The target was the molybdopterin synthase sulfur carrier subunit from Agaricomycetes.

Target sequence: MAALRTPSITVLYFAAASTATGLTTEEVELPRAQGGEGASLPLTQLAALLTSRHPNTSLGSVLEESQWAVDAEMVEDPTQVTLRGGEEVAVICPVSGG

Starting nanobody, numbered sequentially: QVKLEESGGGLVQAGGSLRLSCAASERPSSDFAMAWFRQAPGAEREFVAVIRWNGDRTYYADSVKGRFTISRDNAKVTVYLQMNNLKREDTAVYFCAVSLDIILLRRPEFYDYWGQGTQVTVSS

Computed backbone of the complex, before any changes:
């Protein structure tokens, strides 16, 4: 029997992020939380997680210059957001930023 | 051009229910989302609920979660808002809107087409 579904998020890639990954969308399982709680991920750690899934790409550099939208809302302060599963996270690349 | 026609508003007692409908005159050729916003007198237009047409992803304002349900009829290009357990603070003009940008859906400035609005009045 499979374990209870590991919480996951849906990541949307646009512009340079889509080019870097070759994807428009990706389902990403959240790492298990320590202490026996369900899986969660501080939003500030998401860039590292996504970069590790796409080695040898420009994704890391793209994400350093990008902002996030979570559940259709722009995130102004990523330190205030923890992903718990079910969220849709869009990578918002800067206009004319290079 | 997408034209939007809302219906279903009216006067209802607190604790009651209403169902709003909004029909689009045509289906956009791109991905899109349909949403409900509301505006009470003297207030800013407030996000209520949105459904992304492809994939049926929905989002709700915290103030309506658990009481309101957005849904759609694909063939009629029509969105619905089922409003249960209505409260006096739900009194407003409700506007249907369409966004061709499927990313940022909670602010009115991201919406391309708007209906004329339908009044919902919740009496005590």
């Amino acid at each position: 029997m499979a374990a209870l579904r590991t919480p996951s998020i849906t990541v949307l890639y646009f512009a340079a992020a889509s080019t870097a990954t070759g994807l428009t969308t990706e389902e990403v399982e959240l790492p298990r939380a320590q202490g026996g709680e369900g899986a969660s991920l501080p939003l500030t750690q998401l860039a590292a997680l996504l970069t590790s899934r796409h080695p040898n790409t420009s994704l890391g550099s793209v994400l350093e210059e990008s902002q996030w939208a979570v559940d259709a809302e722009m995130v102004e302060d990523p330190t205030q957001v923890t992903l718990r599963g079910g969220e849709e996270v869009a990578v918002i690349c800067p206009v004319s930023g290079g | 051009q997408v034209k939007l026609e809302e219906s279903g508003g009216g006067l209802v007692q607190a604790g009651g229910s209403l169902r709003l409908s909004c029909a689009a005159s045509e289906r956009p050729s791109s991905d899109f989302a349909m949403a409900w916003f509301r505006q009470a007198p003297g207030a800013e237009r407030e996000f209520v609920a949105v459904i992304r047409w492809n994939g049926d992803r929905t989002y709700y304002a915290d103030s309506v979660k658990g009481r309101f349900t957005i849904s759609r009829d694909n063939a009629k290009v029509t969105v619905y808002l089922q409003m249960n357990n209505l409260k006096r603070e739900d009194t407003a003009v409700y506007f249907c809107a369409v966004s061709l940008d499927i990313i940022l859906l909670r602010r009115p400035e991201f919406y391309d087409y708007w209906g004329q609005g339908t009044q919902v009045t919740v009496s005590s």

All structures and mutation effects described here came from computational prediction, not measurement.

The first candidate put isoleucine in place of Leu104, a CDR3 residue that lay against the target's Glu73 and Met74. Predicted binding was essentially unchanged, and the starting design remained the reference. Isoleucine kept only the Met74 contact, suggesting that touching Glu73 from here mattered little.

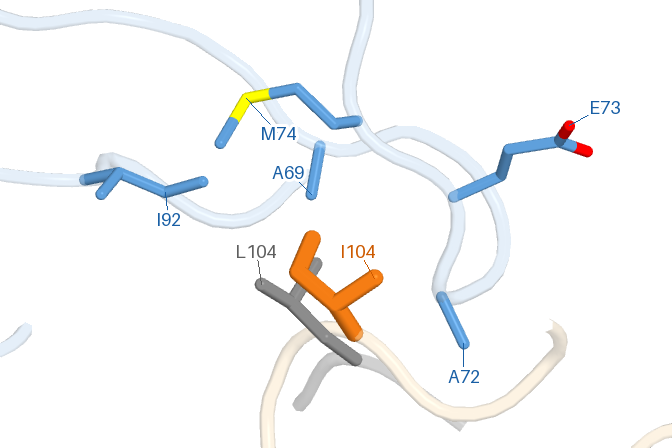
Isoleucine (orange) in place of Leu104 (gray), with target Ala69, Ala72, Glu73, Met74 and Ile92 (blue). The close-ups each come from a single predicted structure, whose polar contacts are dashed; only those that persist from model to model count as bonds in the text.

Next came serine in place of Arg57 and arginine in place of Tyr59 in CDR2, with methionine in place of Ile103 in CDR3. Arg57 had hydrogen-bonded to the backbone of target Gly86, Tyr59 had touched target Asp71 and Ala72 and hydrogen-bonded to Glu88, and Ile103 had rested on target Phe14. The candidate ranked far lower. It had no reliably predicted binding position, and the damage could not be assigned to one mutation.

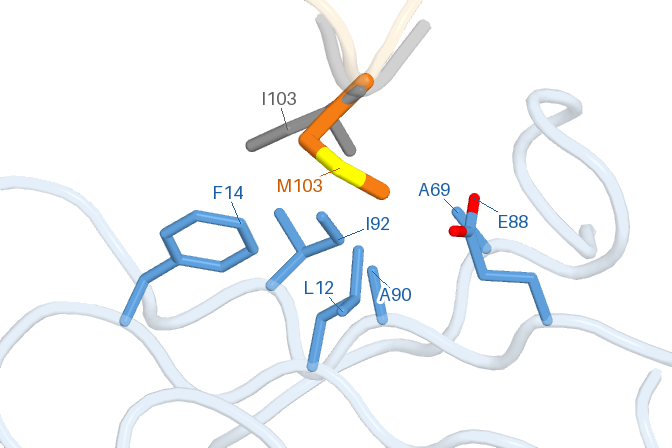
Methionine in place of Ile103, overlaid on the reference pose, with target Leu12, Phe14, Ala69, Glu88, Ala90 and Ile92.

Tryptophan in place of Tyr59 changed only the ring facing target Asp71, Ala72 and Glu88. This was predicted to strengthen binding and became the reference. Tryptophan lay against the same residues but hydrogen-bonded to Asp71 instead of Glu88, while binder Arg57 gained a salt bridge to Asp71. An aromatic ring with an NH donor probably suited this acidic patch.

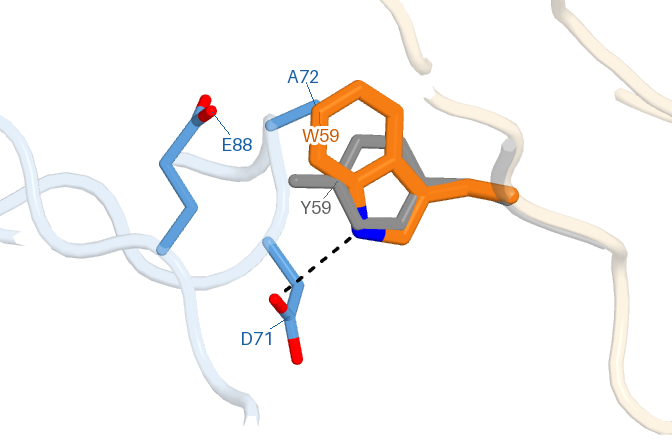
Tryptophan in place of Tyr59, with target Asp71, Ala72 and Glu88.

On that background, proline went in place of Ile103, the neighbor of target Phe14. Predicted binding was reduced. Proline nevertheless reached target Ala90 and Ile92 as well as Phe14, and binder Arg52 added packing against target Glu88. Binder Arg57 traded its salt bridge with target Asp71 for contacts with Thr10 and Glu88. That trade may have been costly, but the contacts gave no clear explanation.

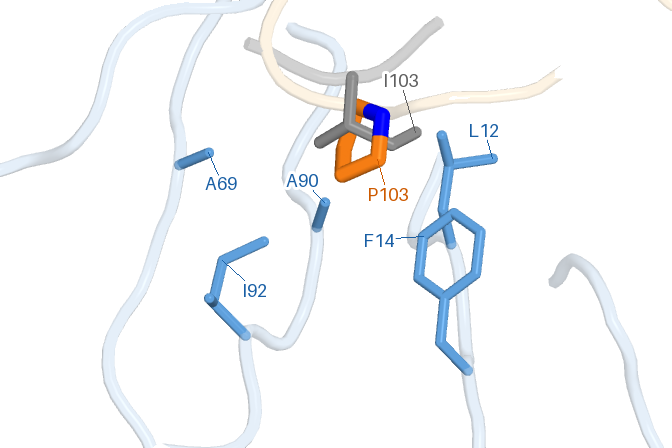
Proline in place of Ile103, with target Leu12, Phe14, Ala69, Ala90 and Ile92.

Another candidate had methionine in place of Arg52, the CDR2 residue salt-bridged to target Glu88. It was predicted to destabilize the complex greatly, and no dependable structure emerged. Methionine is long but neutral, so the missing charge pair was a plausible cause.

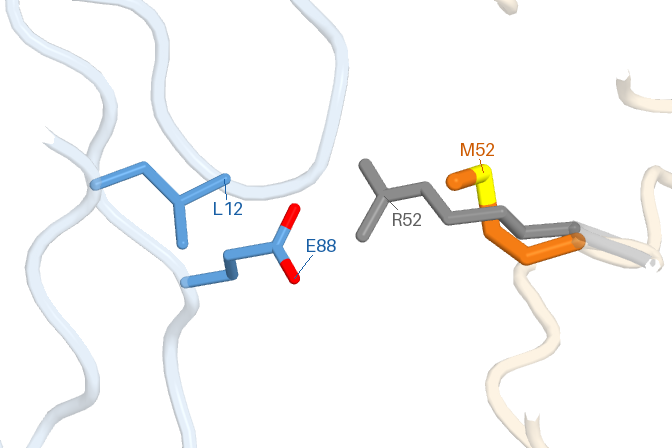
Methionine in place of Arg52, overlaid on the reference pose, with target Leu12 and Glu88.

Arginine in place of Asp101 reversed the charge of a CDR3 residue with no consistent target contact. This ranked far lower, leaving the nanobody's placement uncertain. Direct contacts could not explain it, though the aspartate may have helped shape the loop.

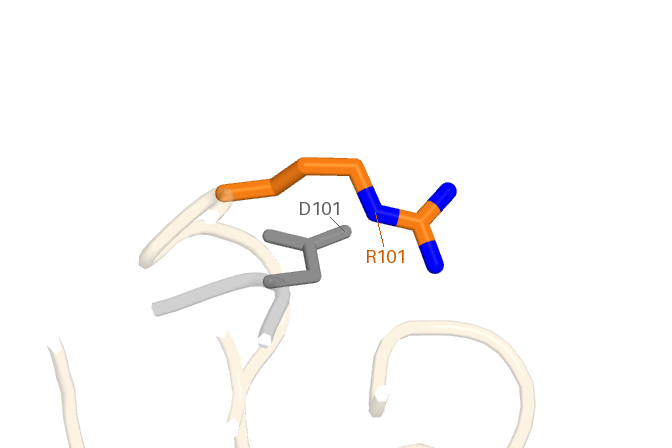
Arginine in place of Asp101, with no target residue near enough to show.

Three mutations were then combined: arginine in place of Gly55 in CDR2, and proline in place of Ile103 and arginine in place of Pro108 in CDR3. Of the old residues, only Ile103 had steadily touched the target, at Phe14. The combination ranked higher, and all three were carried forward.

Arg55 settled against target Leu12, Pro103 covered target Phe14, Ala90 and Ile92, and Arg108 found no lasting partner. Binder Arg52 added packing with target Leu12 and Glu88, as did binder Leu104 with target Ile92. Since proline alone had ranked lower, one or both arginines apparently made the difference. Arg55 was the likelier contributor given its contact, but this candidate did not separate them.

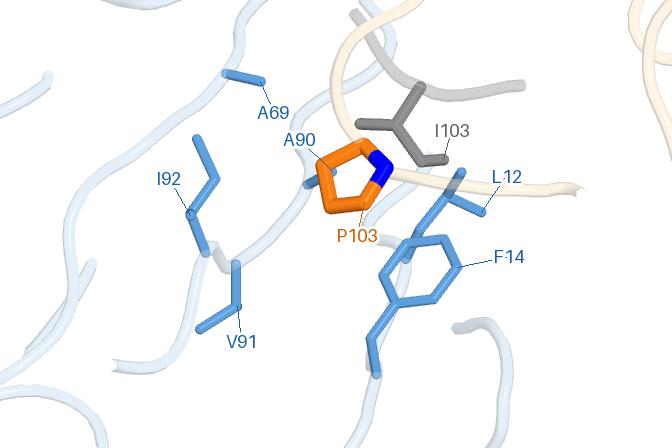
Proline in place of Ile103, with target Leu12, Phe14, Ala69, Ala90, Val91 and Ile92.

Glycine was tried in place of Ile102, a CDR3 residue that only grazed target Phe14. Predicted binding fell sharply. Glycine grazed Phe14 too, while binder Arg52 left target Leu12 and binder Arg55 gained a salt bridge to target Glu88. With so little direct contact at stake, the cost may have come from a more flexible loop.

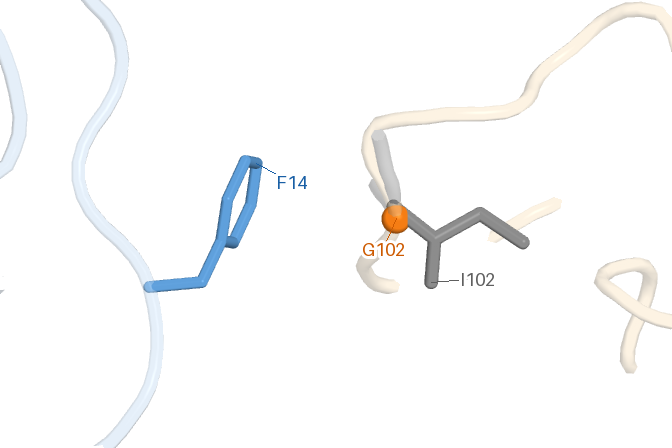
Glycine in place of Ile102, with target Phe14.

Isoleucine in place of Arg55 offered target Leu12 a purely hydrophobic neighbor where the arginine had rested. The mutation was predicted to weaken binding greatly. Isoleucine lost Leu12 and merely brushed target Glu88. Binder Arg57 shifted from target Asp71 to Thr10 and Glu88, and binder Pro103 lost target Ala90. A short, branched side chain probably lacked the necessary reach.

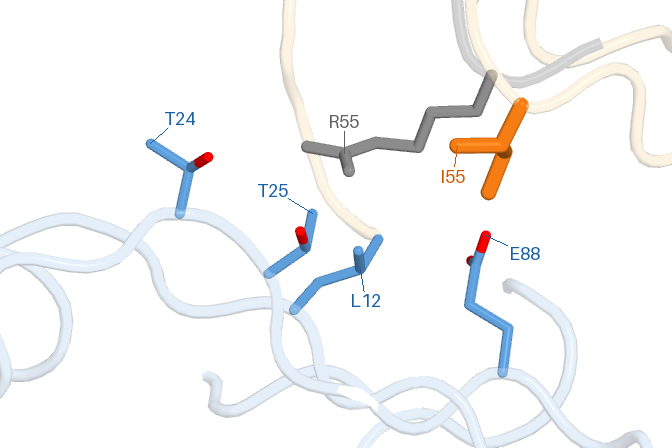
Isoleucine in place of Arg55, with target Leu12, Thr24, Thr25 and Glu88.

The next candidate had serine in place of Arg57, plus threonine in place of Leu105 and leucine in place of Arg106 in CDR3. Arg57 had bonded to target Asp71 and Gly86, and Leu105 had shared a backbone hydrogen bond with target Ala72. Arg106 had lain along target Asp71, Ala72 and Glu73, hydrogen-bonding to the Asp71 backbone. The candidate ranked far lower, with no trustworthy pose. Removing two arginines beside an acidic loop was a plausible cause, although threonine could also have contributed.

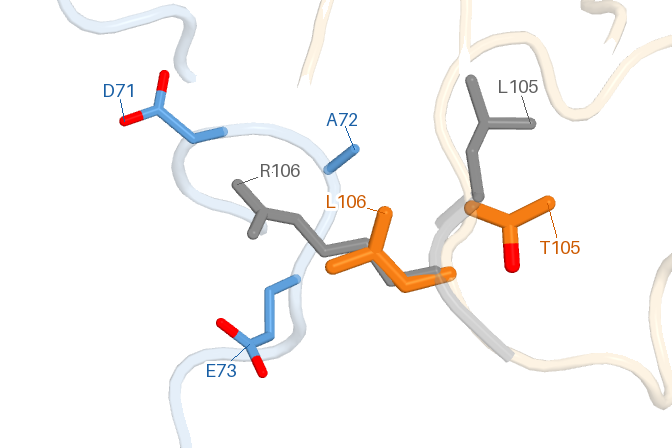
Leucine in place of Arg106 and threonine in place of Leu105, overlaid on the reference pose, with target Asp71, Ala72 and Glu73.

Threonine in place of Pro103 altered the residue covering target Phe14, Ala90 and Ile92. Predicted binding was much reduced. Threonine kept Phe14 and Ile92 but missed Ala90, and binder Arg52 and Arg55 both came off target Leu12. Its hydroxyl may have been a poor match for this nonpolar surface.

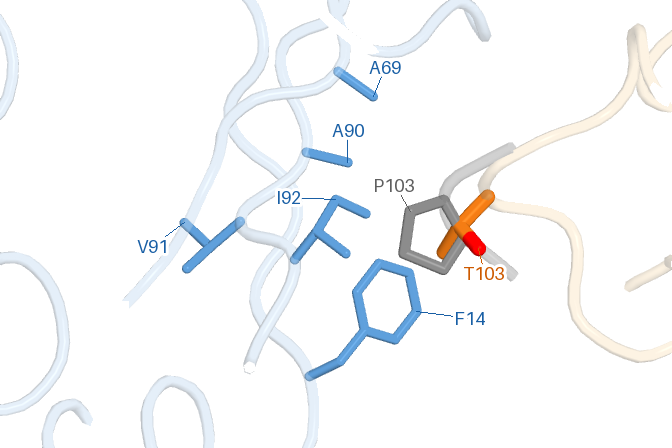
Threonine in place of Pro103, with target Phe14, Ala69, Ala90, Val91 and Ile92.

Leucine in place of Pro103 presented the same patch with a larger, nonpolar side chain. It ranked far below the reference. Leucine also touched target Phe14 and Ile92 without Ala90, while binder Arg52 lost packing with target Leu12 and Glu88, and binder Leu104 with Ile92. Hydrophobicity alone seemed insufficient. In this background, proline's compact ring probably helped position the surrounding residues.

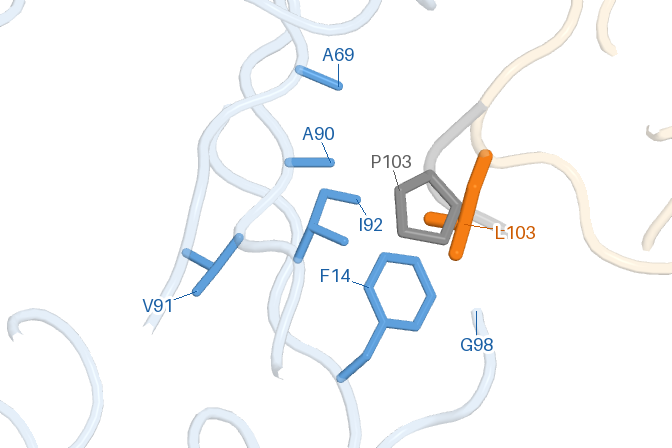
Leucine in place of Pro103, with target Phe14, Ala69, Ala90, Val91, Ile92 and Gly98.

CDR2 then received glutamate in place of both Arg52 and Arg55, and serine in place of Arg57. Between them, these arginines had touched target Leu12, hydrogen-bonded to Gly86 and formed salt bridges with Glu88 and Asp71. The set was predicted to destabilize the complex severely, and the nanobody could not be placed with confidence. Repulsion from the target's carboxylates was a likely factor, though individual effects were unresolved.

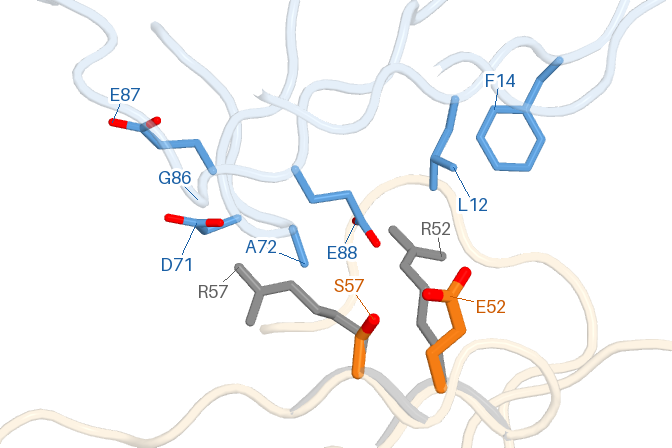
Glutamate in place of Arg52 and serine in place of Arg57, overlaid on the reference pose, with target Leu12, Phe14, Asp71, Ala72, Gly86, Glu87 and Glu88.

Histidine in place of Trp59 shrank the ring that had hydrogen-bonded to target Asp71 and lain against it, Ala72 and Glu88. Predicted binding improved, making this the reference. Histidine kept the packing and hydrogen-bonded to Glu88 instead. Binder Arg55 gained contact with target Phe14 and hydrogen bonds to the backbones of Tyr13 and Thr24, while binder Arg57 gave up its bonds to target Asp71 and Gly86. The smaller ring may have let CDR2 settle more favorably.

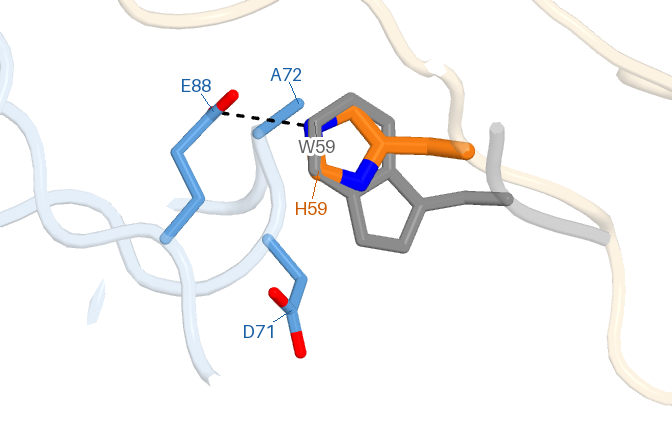
Histidine in place of Trp59, with target Asp71, Ala72 and Glu88.

Lysine in place of Arg52, phenylalanine in place of Arg57 and leucine in place of Arg106 came together. Arg52 and Arg57 had both formed salt bridges with target Glu88, the former also touching Leu12 and the latter hydrogen-bonding to Thr10. Arg106 had held the target loop from Asp71 to Glu73. This candidate ranked far lower and gave no reliable arrangement. Losing arginine's hydrogen bonds and some positive charge probably hurt, but no single mutation could be blamed.

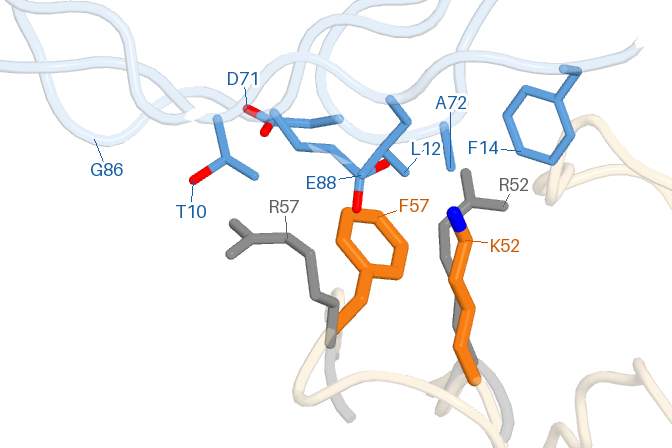
Phenylalanine in place of Arg57 and lysine in place of Arg52, overlaid on the reference pose, with target Thr10, Leu12, Phe14, Asp71, Ala72, Gly86 and Glu88.

Isoleucine in place of Arg52 changed just the residue spanning target Leu12 and Glu88. Binding was predicted to weaken markedly. Isoleucine only skimmed those residues and could form no salt bridge. Binder Arg55 lost target Leu12 and a hydrogen bond to Thr25, and binder Pro103 lost target Ala90, although binder Ile102 now rested on target Phe14. Arg52 therefore seemed to support contacts beyond its own.

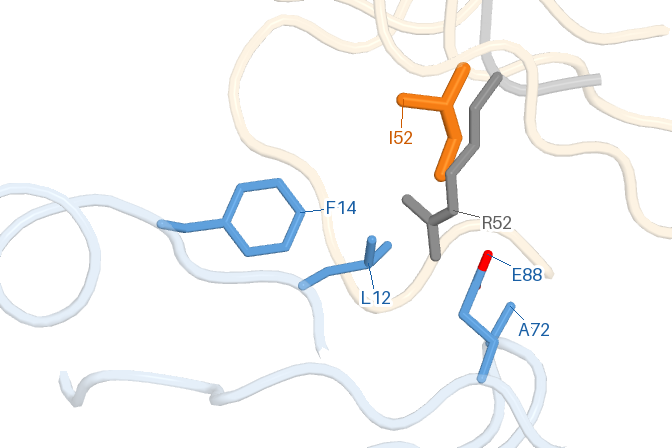
Isoleucine in place of Arg52, with target Leu12, Phe14, Ala72 and Glu88.

Lysine in place of Arg52, by itself, kept a positive charge at the position facing target Leu12 and Glu88. Predicted binding was greatly reduced, and the pose was uncertain. Charge alone apparently did not suffice. Arginine's flat guanidinium group can both pack and donate several hydrogen bonds, which may explain why none of its replacements matched it.

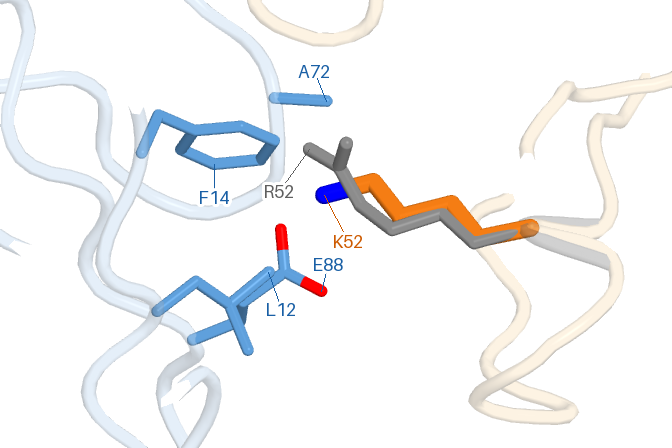
Lysine in place of Arg52, overlaid on the reference pose, with target Leu12, Phe14, Ala72 and Glu88.

The best design overall carried arginine in place of Gly55, histidine in place of Tyr59, proline in place of Ile103 and arginine in place of Pro108. It ranked far higher than the start, with a confidently predicted interface.

Its sequence: QVKLEESGGGLVQAGGSLRLSCAASERPSSDFAMAWFRQAPGAEREFVAVIRWNRDRTHYADSVKGRFTISRDNAKVTVYLQMNNLKREDTAVYFCAVSLDIPLLRRREFYDYWGQGTQVTVSS

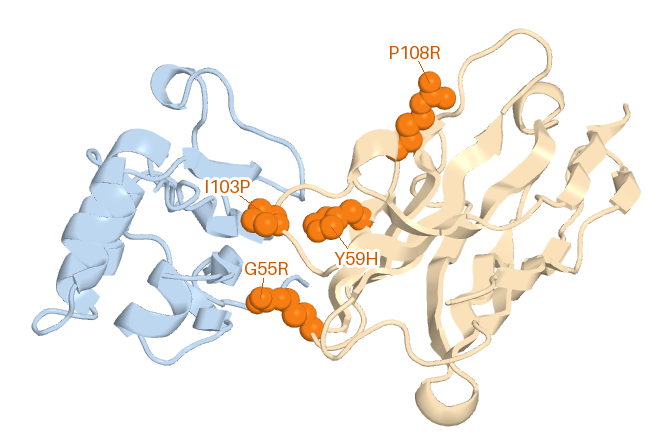
The whole final complex, with the target pale blue, the binder pale orange and side chains that differ from the start as orange spheres.

Against this target, the predictions favored an arginine-rich CDR2. That meant arginine specifically at 52 for target Glu88 and Leu12, and a long hydrogen-bond donor such as arginine at 55 to reach target Leu12, Tyr13, Phe14, Thr24 and Thr25. Arg57 engaged target Thr10 and Glu88, though it was never mutated alone. At 59, a hydrogen-bonding ring suited target Asp71, Ala72 and Glu88, with histidine preferred.

In CDR3, the predictions favored proline at 103 over target Phe14, Ala90 and Ile92, but only alongside Arg55 and Arg108. An aliphatic residue at 104 suited target Met74. The Leu105 backbone and Arg106 held the target's Asp71 to Glu73 loop, although neither position was tested separately. The changes to avoid, by these predictions, were stripping positive charge from CDR2, swapping Arg52 even for lysine, and putting arginine at 101 or glycine at 102, where residues that hardly met the target still mattered.